Student: The target is an EGF-like domain-containing protein from Ancylostoma ceylanicum.

Target sequence: MYIVGLKDKCKKEKRIECKNGGFPHPRRCETECICPGGYGGKRCDEPANNGERLNATANPQVLQAKVDKFDRKGSLGQYANRTYWIESPAHTVIEIEVAVESFFMDTNGCAKAAVEIKTNKNQTLTGYRFCSHGDRGIKLTSHSNLVPIIVYNRDPSIEFEVKITYHYVSENAQGQE

Starting binder: GEEILEEVLAEFVELARQETGDEEEIEELADYMREVVHDLLPPDLDDEEELRSFIYDILTRQFRAYFQ

The two are predicted to dock like this:
Amino acid sequence: MYIVGLKDKCKKEKRIECKNGGFPHPRRCETECICPGGYGGKRCDEPANNGERLNATANPQVLQAKVDKFDRKGSLGQYANRTYWIESPAHTVIEIEVAVESFFMDTNGCAKAAVEIKTNKNQTLTGYRFCSHGDRGIKLTSHSNLVPIIVYNRDPSIEFEVKITYHYVSENAQGQE
Amino acid sequence: GEEILEEVLAEFVELARQETGDEEEIEELADYMREVVHDLLPPDLDDEEELRSFIYDILTRQFRAYFQ
């Protein structure tokens, strides 16, 4: 019996093209991508978990996000998770203000519940996580016109709620030209 | 950077030997792991600890996908 090796099944020219720092699955490399957090779809070019797309404007808009026991999803099945993509026009970046509204918070690196905001240039890195009621007025500026936001809750006894205020600004206003 | 990749990769090769006795399979997986890290490596990631963490995360995801 001959075992077909990885190089025979996964020739480089036949690998699926994955976006946003995704990569082809090592056993199903022609058809499936492994995506960074907050990304999904066949090519990692959609919000994870059928998440919601939100279009920023130049005026402040509000996302009020809550994750409770009714939002259980994902491959693990043990915790609730919601994904949002805040998008803006080309040549803009997104300014975000965070206010955690849940009263009881875990302090161990936000292990139980949090909002994760991915403003980093490298989308394979974990974003900034906020889980304490004292996390109010936190301001972030993205490096692109897309910000994935992940709100998760691993504690079925609580509801996690966060207010995200967002708008876009021109890259030129940031002095990038 | 390549020195750090090889250091971290050696750990995953040892883990792979616990999953399969096929040395040719392990070598092919290691080559694939190198290719993916090279494809994804940010050009401006020069801090050693951040680079090690990045590589470890990518290899962990590949290992789990392959042997799960």

Tutor: All structures and binding effects here are computed by a model rather than measured.

Student: What happens with E to S at position 25 and L to I at position 40?

Tutor: In binder helix 2, E25 grazes target R27, while L40 rests against target G21 and F23. Predicted affinity is lower, so neither edit stays. S25 has no steady contact and I40 only brushes target G21, G22 and F23, though binder Y66 gains target I3. Looser packing at 40 may be responsible, but the edits are not separated.

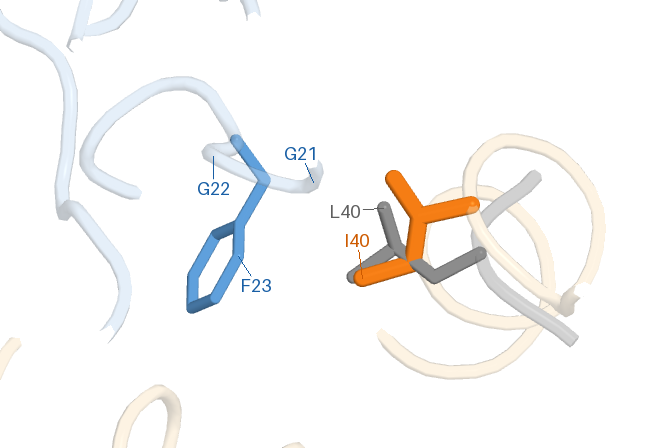
L to I at position 40 beside target G21, G22 and F23, with the old side chain gray, the new orange and target residues blue. Dashes in these pictures mark polar contacts in a single prediction; only those that persist from model to model count as bonds in the text.

Student: What about D to P at position 44?

Tutor: D44, in a binder loop, forms a salt bridge with target K121. Predicted affinity is about the same, so the starting design stays. Proline loses the bridge, while binder D39 gains one with target K12.

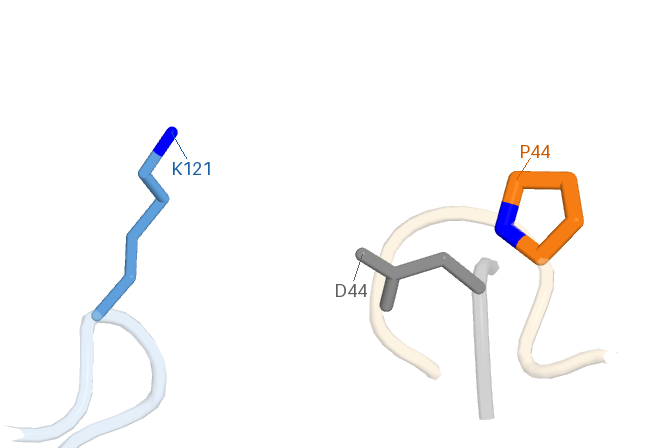
D to P at position 44, near target K121.

Student: And D to N at position 44?

Tutor: This removes the charge that pairs with target K121, and predicted binding hardly moves. N44 has no lasting contact and is not kept. Since both replacements are tolerated, the bridge probably contributes little.

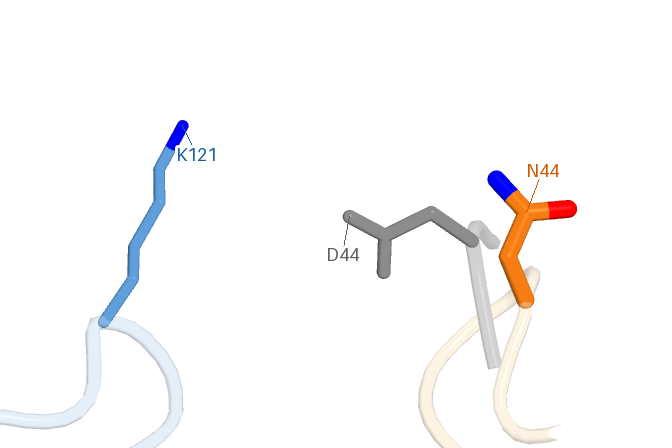
D to N at position 44, near target K121.

Student: How do A to F at position 65 and Y to N at position 66 fare?

Tutor: In binder helix 3, A65 nestles against target H25, P26 and I34. Y66 contacts target P26 and R27, with a backbone hydrogen bond to the latter. The pair is predicted to weaken binding greatly and is dropped. The binder can no longer be placed reliably, so crowding at 65 and lost ring packing at 66 are only possible explanations.

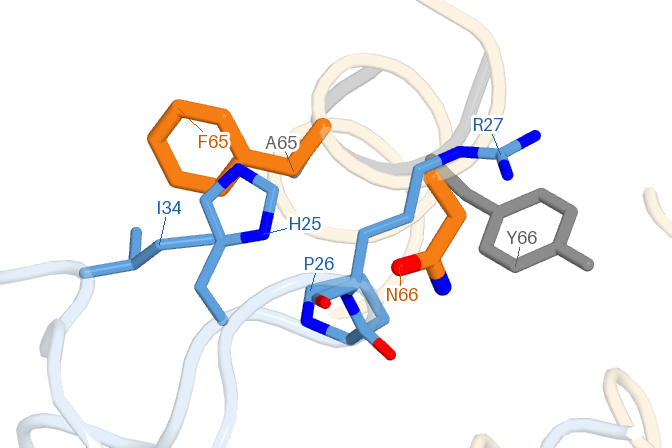
A to F at position 65 and Y to N at position 66, overlaid on the earlier pose beside target H25, P26, R27 and I34.

Student: What about E to P at position 48 with Q to M at position 62?

Tutor: Both lie in helix 3, where E48 has no steady target partner and Q62 touches target F23. Predicted affinity is higher, making this the best design so far. P48 also lacks a partner, but M62 spans target F23 and P26. Binder E35 gains a salt bridge to target K12, and binder R61 reaches target P36. Flexible, nonpolar methionine plausibly suits the two rings it spans, although P48 may contribute.

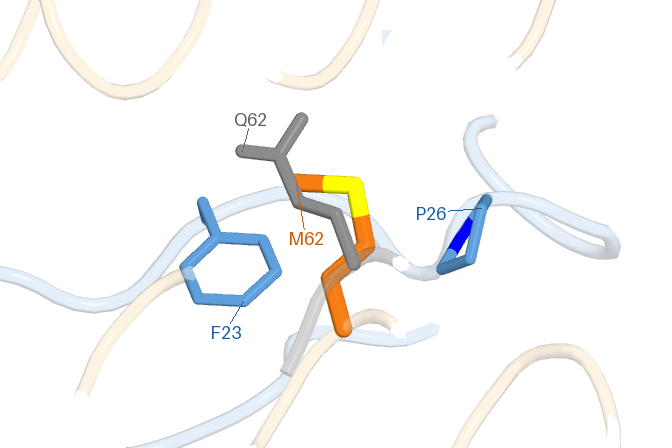
Q to M at position 62, beside target F23 and P26.

Student: From there, what do D to I at position 31 and D to H at position 57 do?

Tutor: Here binder D31 has no stable contact, and D57 skims target T124. Predicted affinity stays level, so neither is adopted. I31 finds no partner, H57 only skims target T124 and T126, and the bridge to target K12 disappears. Apparently neither adds useful packing.

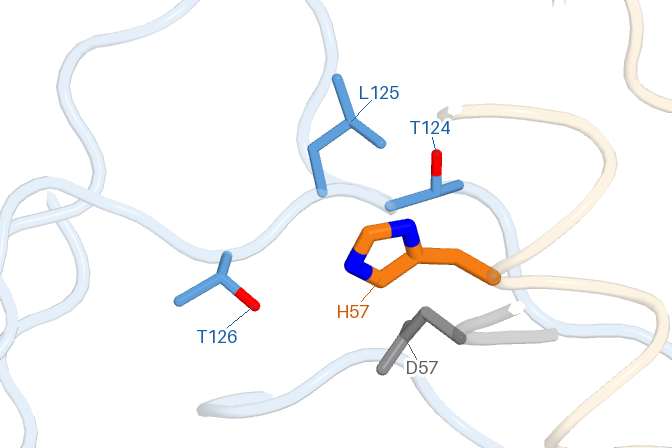
D to H at position 57, near target T124, L125 and T126.

Student: And Y to F at position 66?

Tutor: The tyrosine lies against target P26 and R27. Little change in binding is predicted, and Y66 stays. Phenylalanine preserves both contacts and the backbone hydrogen bond, adding target L6, which suggests the hydroxyl is dispensable.

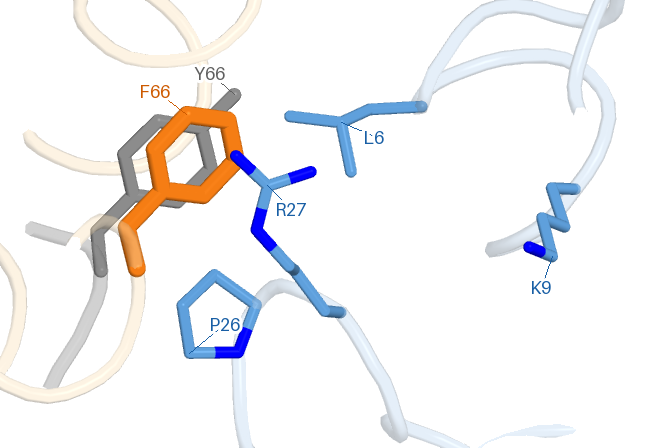
Y to F at position 66, near target L6, P26 and R27.

Student: What comes of Y to W at position 32 and L to W at position 40?

Tutor: Y32, in helix 2, touches target R15 and P26 and hydrogen-bonds to the backbone of target P24. L40 meets target G21 and F23. Predicted affinity is much lower, and both edits are discarded. W32 contacts target L6, P26 and I34 without that hydrogen bond, while W40 reaches target F23, C35, P36, T124 and T126. The binder shifts, losing its E35 salt bridges and its M62 contact with target P26. The bigger rings probably do not fit the original arrangement.

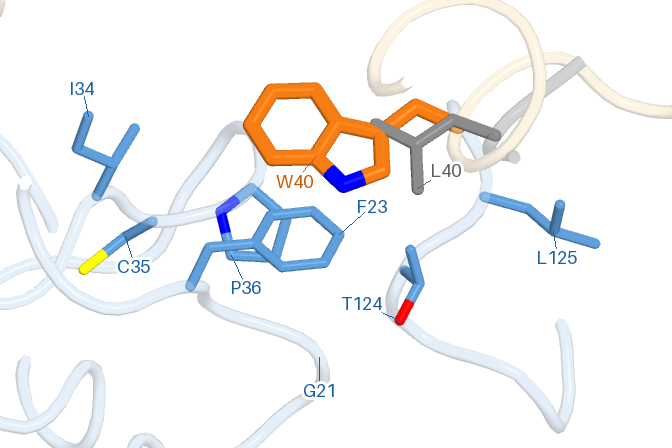
L to W at position 40, with the old binder overlaid on the new pose, near target F23, C35, P36 and T124.

Student: How about Y to R at position 56 and I to V at position 58?

Tutor: In helix 3, Y56 makes no sustained target contact, while I58 leans on target F23. Predicted affinity is similar, so neither is retained. R56 remains unengaged, and the smaller valine still reaches F23, which may be enough.

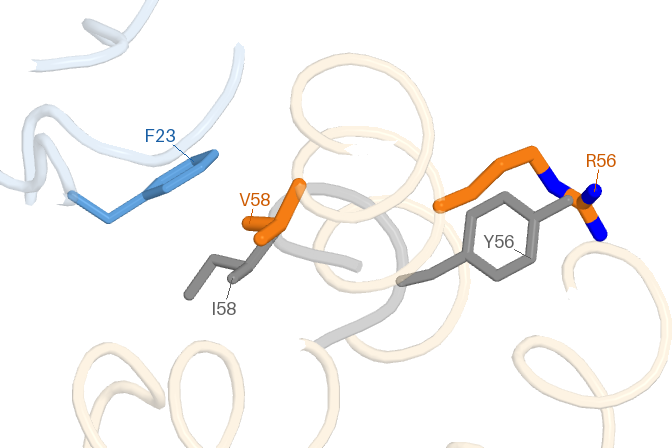
Y to R at position 56 and I to V at position 58, with target F23.

Student: What does E to Q at position 25 do?

Tutor: In the best design so far, E25 forms a salt bridge with target R27. Predicted binding is essentially unchanged, and E25 stays. Glutamine merely brushes R27, so this charge pair seems to matter little.

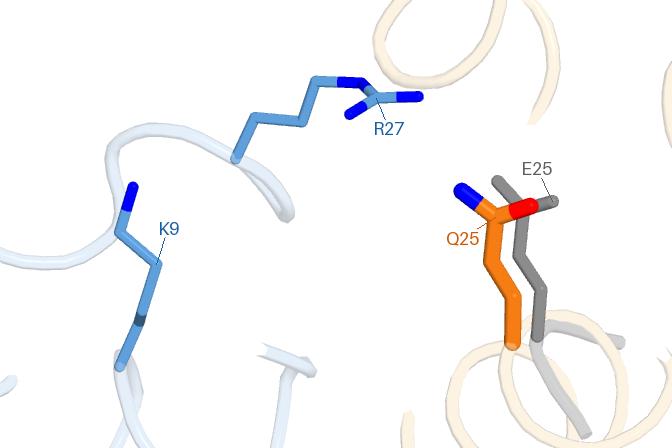
E to Q at position 25, near target K9 and R27.

Student: And D to I at position 57?

Tutor: D57 makes only glancing contact with target T124. The edit is predicted to strengthen binding and joins the best design so far. I57 settles against target L125 and binder I58 gains target T124, although the bridge to target K12 and binder R61's hydrogen bond to the target C35 backbone are lost. Isoleucine likely supplies a hydrophobic match for leucine that neither aspartate nor histidine offers.

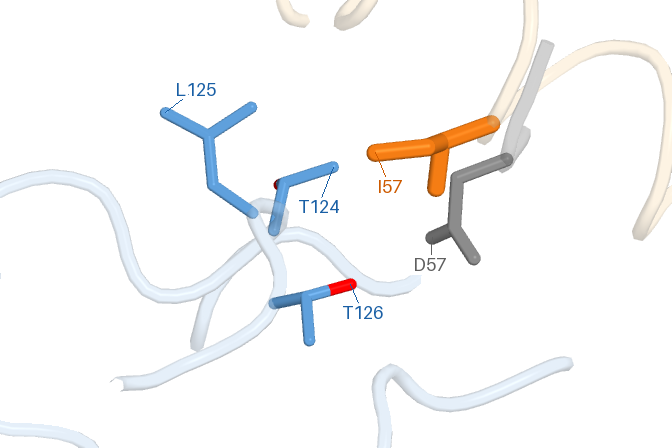
D to I at position 57, near target T124, L125 and T126.

Student: What about D to T at position 46?

Tutor: This binder loop residue has no regular contact with the target. Predicted affinity holds steady, and the edit is left out. Threonine makes none either, probably explaining the indifference.

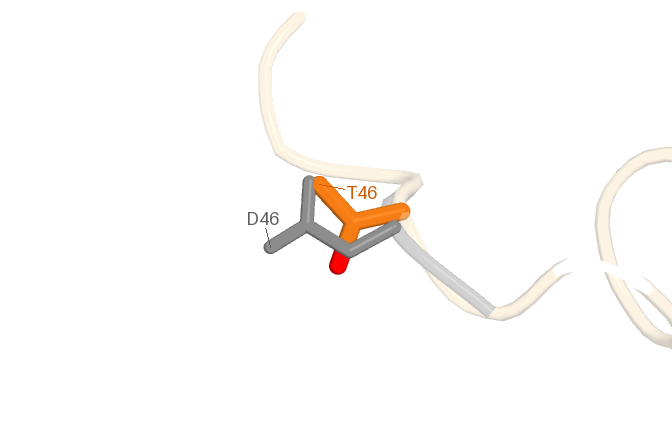
D to T at position 46, with no target residue close enough to draw.

Student: What follows from E to K at position 28 and Y to H at position 32?

Tutor: E28, in helix 2, touches target L6 and K7 and hydrogen-bonds to the L6 backbone. Y32 now sits among target L6, C10, R15 and P26, still bonding to P24. Predicted affinity is far lower, so both are rejected. K28 loses its contacts, H32 keeps only P26, and binder M62 loses P26, though the bridge to target K12 returns. Lysine may be repelled by target K7 and histidine may be too short, but their shares are unknown.

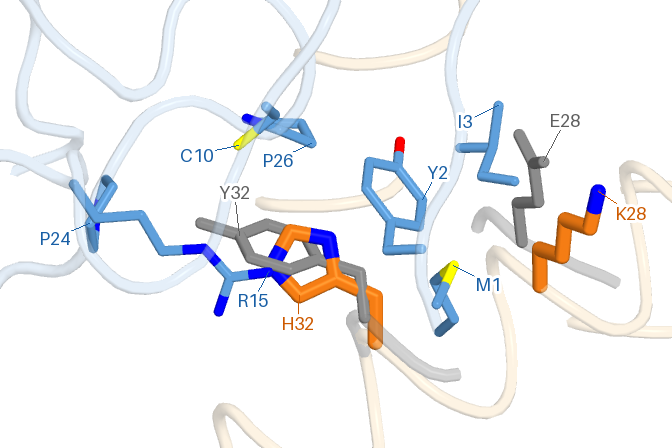
E to K at position 28 and Y to H at position 32, with target C10, R15, P24 and P26.

Student: And I to Y at position 58 with R to W at position 61?

Tutor: Binder I58 contacts target F23 and T124. R61 lies along target F23, I34 and P36, hydrogen-bonding to the T124 backbone. These edits are predicted to weaken binding and are not kept. Y58 adds a hydrogen bond to the target G21 backbone, but W61 loses I34 and the T124 bond. Binder F54, I57 and M62 lose target T124, L125 and P26, respectively, suggesting that the added bulk disturbs neighboring packing.

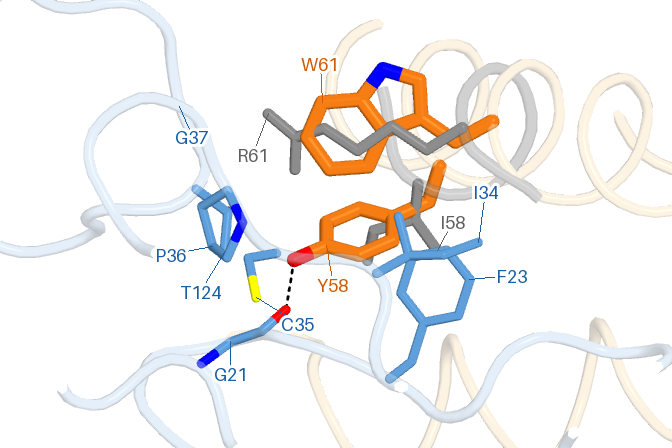
I to Y at position 58 and R to W at position 61, near target G21, F23, I34, P36 and T124.

Student: How about E to D at position 25 and A to S at position 65?

Tutor: Binder E25 now just grazes target R27, and A65 fits against target H25, P26 and I34. Predicted affinity is comparable, so neither carries forward. D25 loses that faint contact, while serine keeps alanine's neighbors, presumably because it is also small.

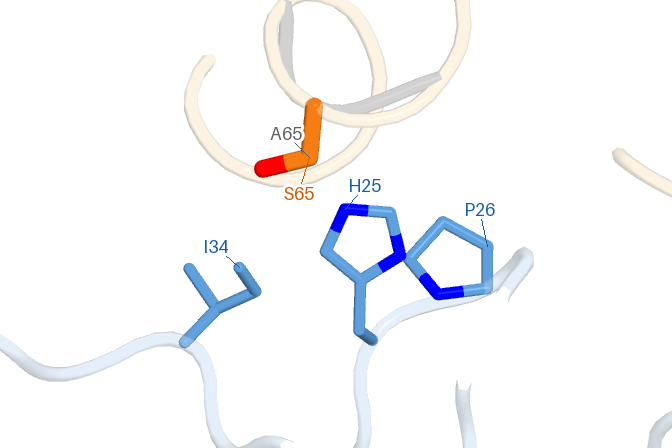
A to S at position 65, beside target H25, P26 and I34.

Student: Which design is best overall?

Tutor: The one combining E to P at position 48, Q to M at position 62 and D to I at position 57. Its predicted affinity is much higher than the starting design's, and its interface is modelled with confidence.

Final binder: GEEILEEVLAEFVELARQETGDEEEIEELADYMREVVHDLLPPDLDDPEELRSFIYIILTRMFRAYFQ

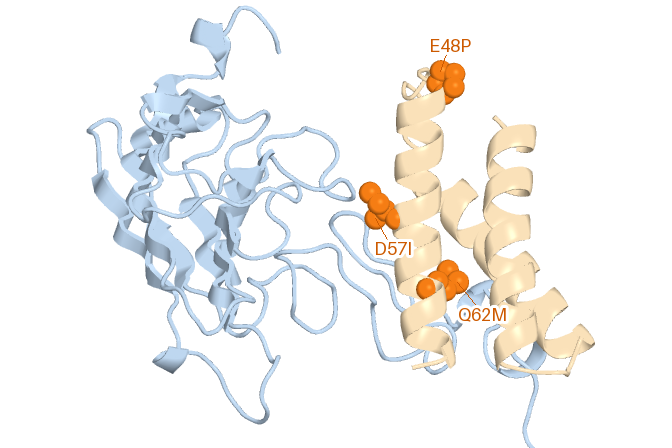
The final complex, with the target pale blue, the binder pale orange and changed side chains as orange spheres.

Student: What does this target want from a binder?

Tutor: The predictions favor nonpolar coverage of target F23, P26 and L125. Binder V36, L40, I58, R61 and M62 surround F23, binder Y32, M62, A65 and Y66 cover P26, and binder F54 and I57 meet L125. Binder E28, Y32 and R61 add hydrogen bonds to the target backbone. Valine is tolerated at binder position 58, small serine at 65 and aromatic phenylalanine at 66, while the charges at 25 and 44 appear optional.

The predictions disfavor designs with tryptophans at 32 and 40, large rings at 58 and 61, phenylalanine at 65 with asparagine at 66, lysine at 28 with histidine at 32, or serine at 25 with isoleucine at 40. Those warnings all come from paired edits, but together they suggest preserving the close fit and extending hydrophobic contact with moderately sized side chains.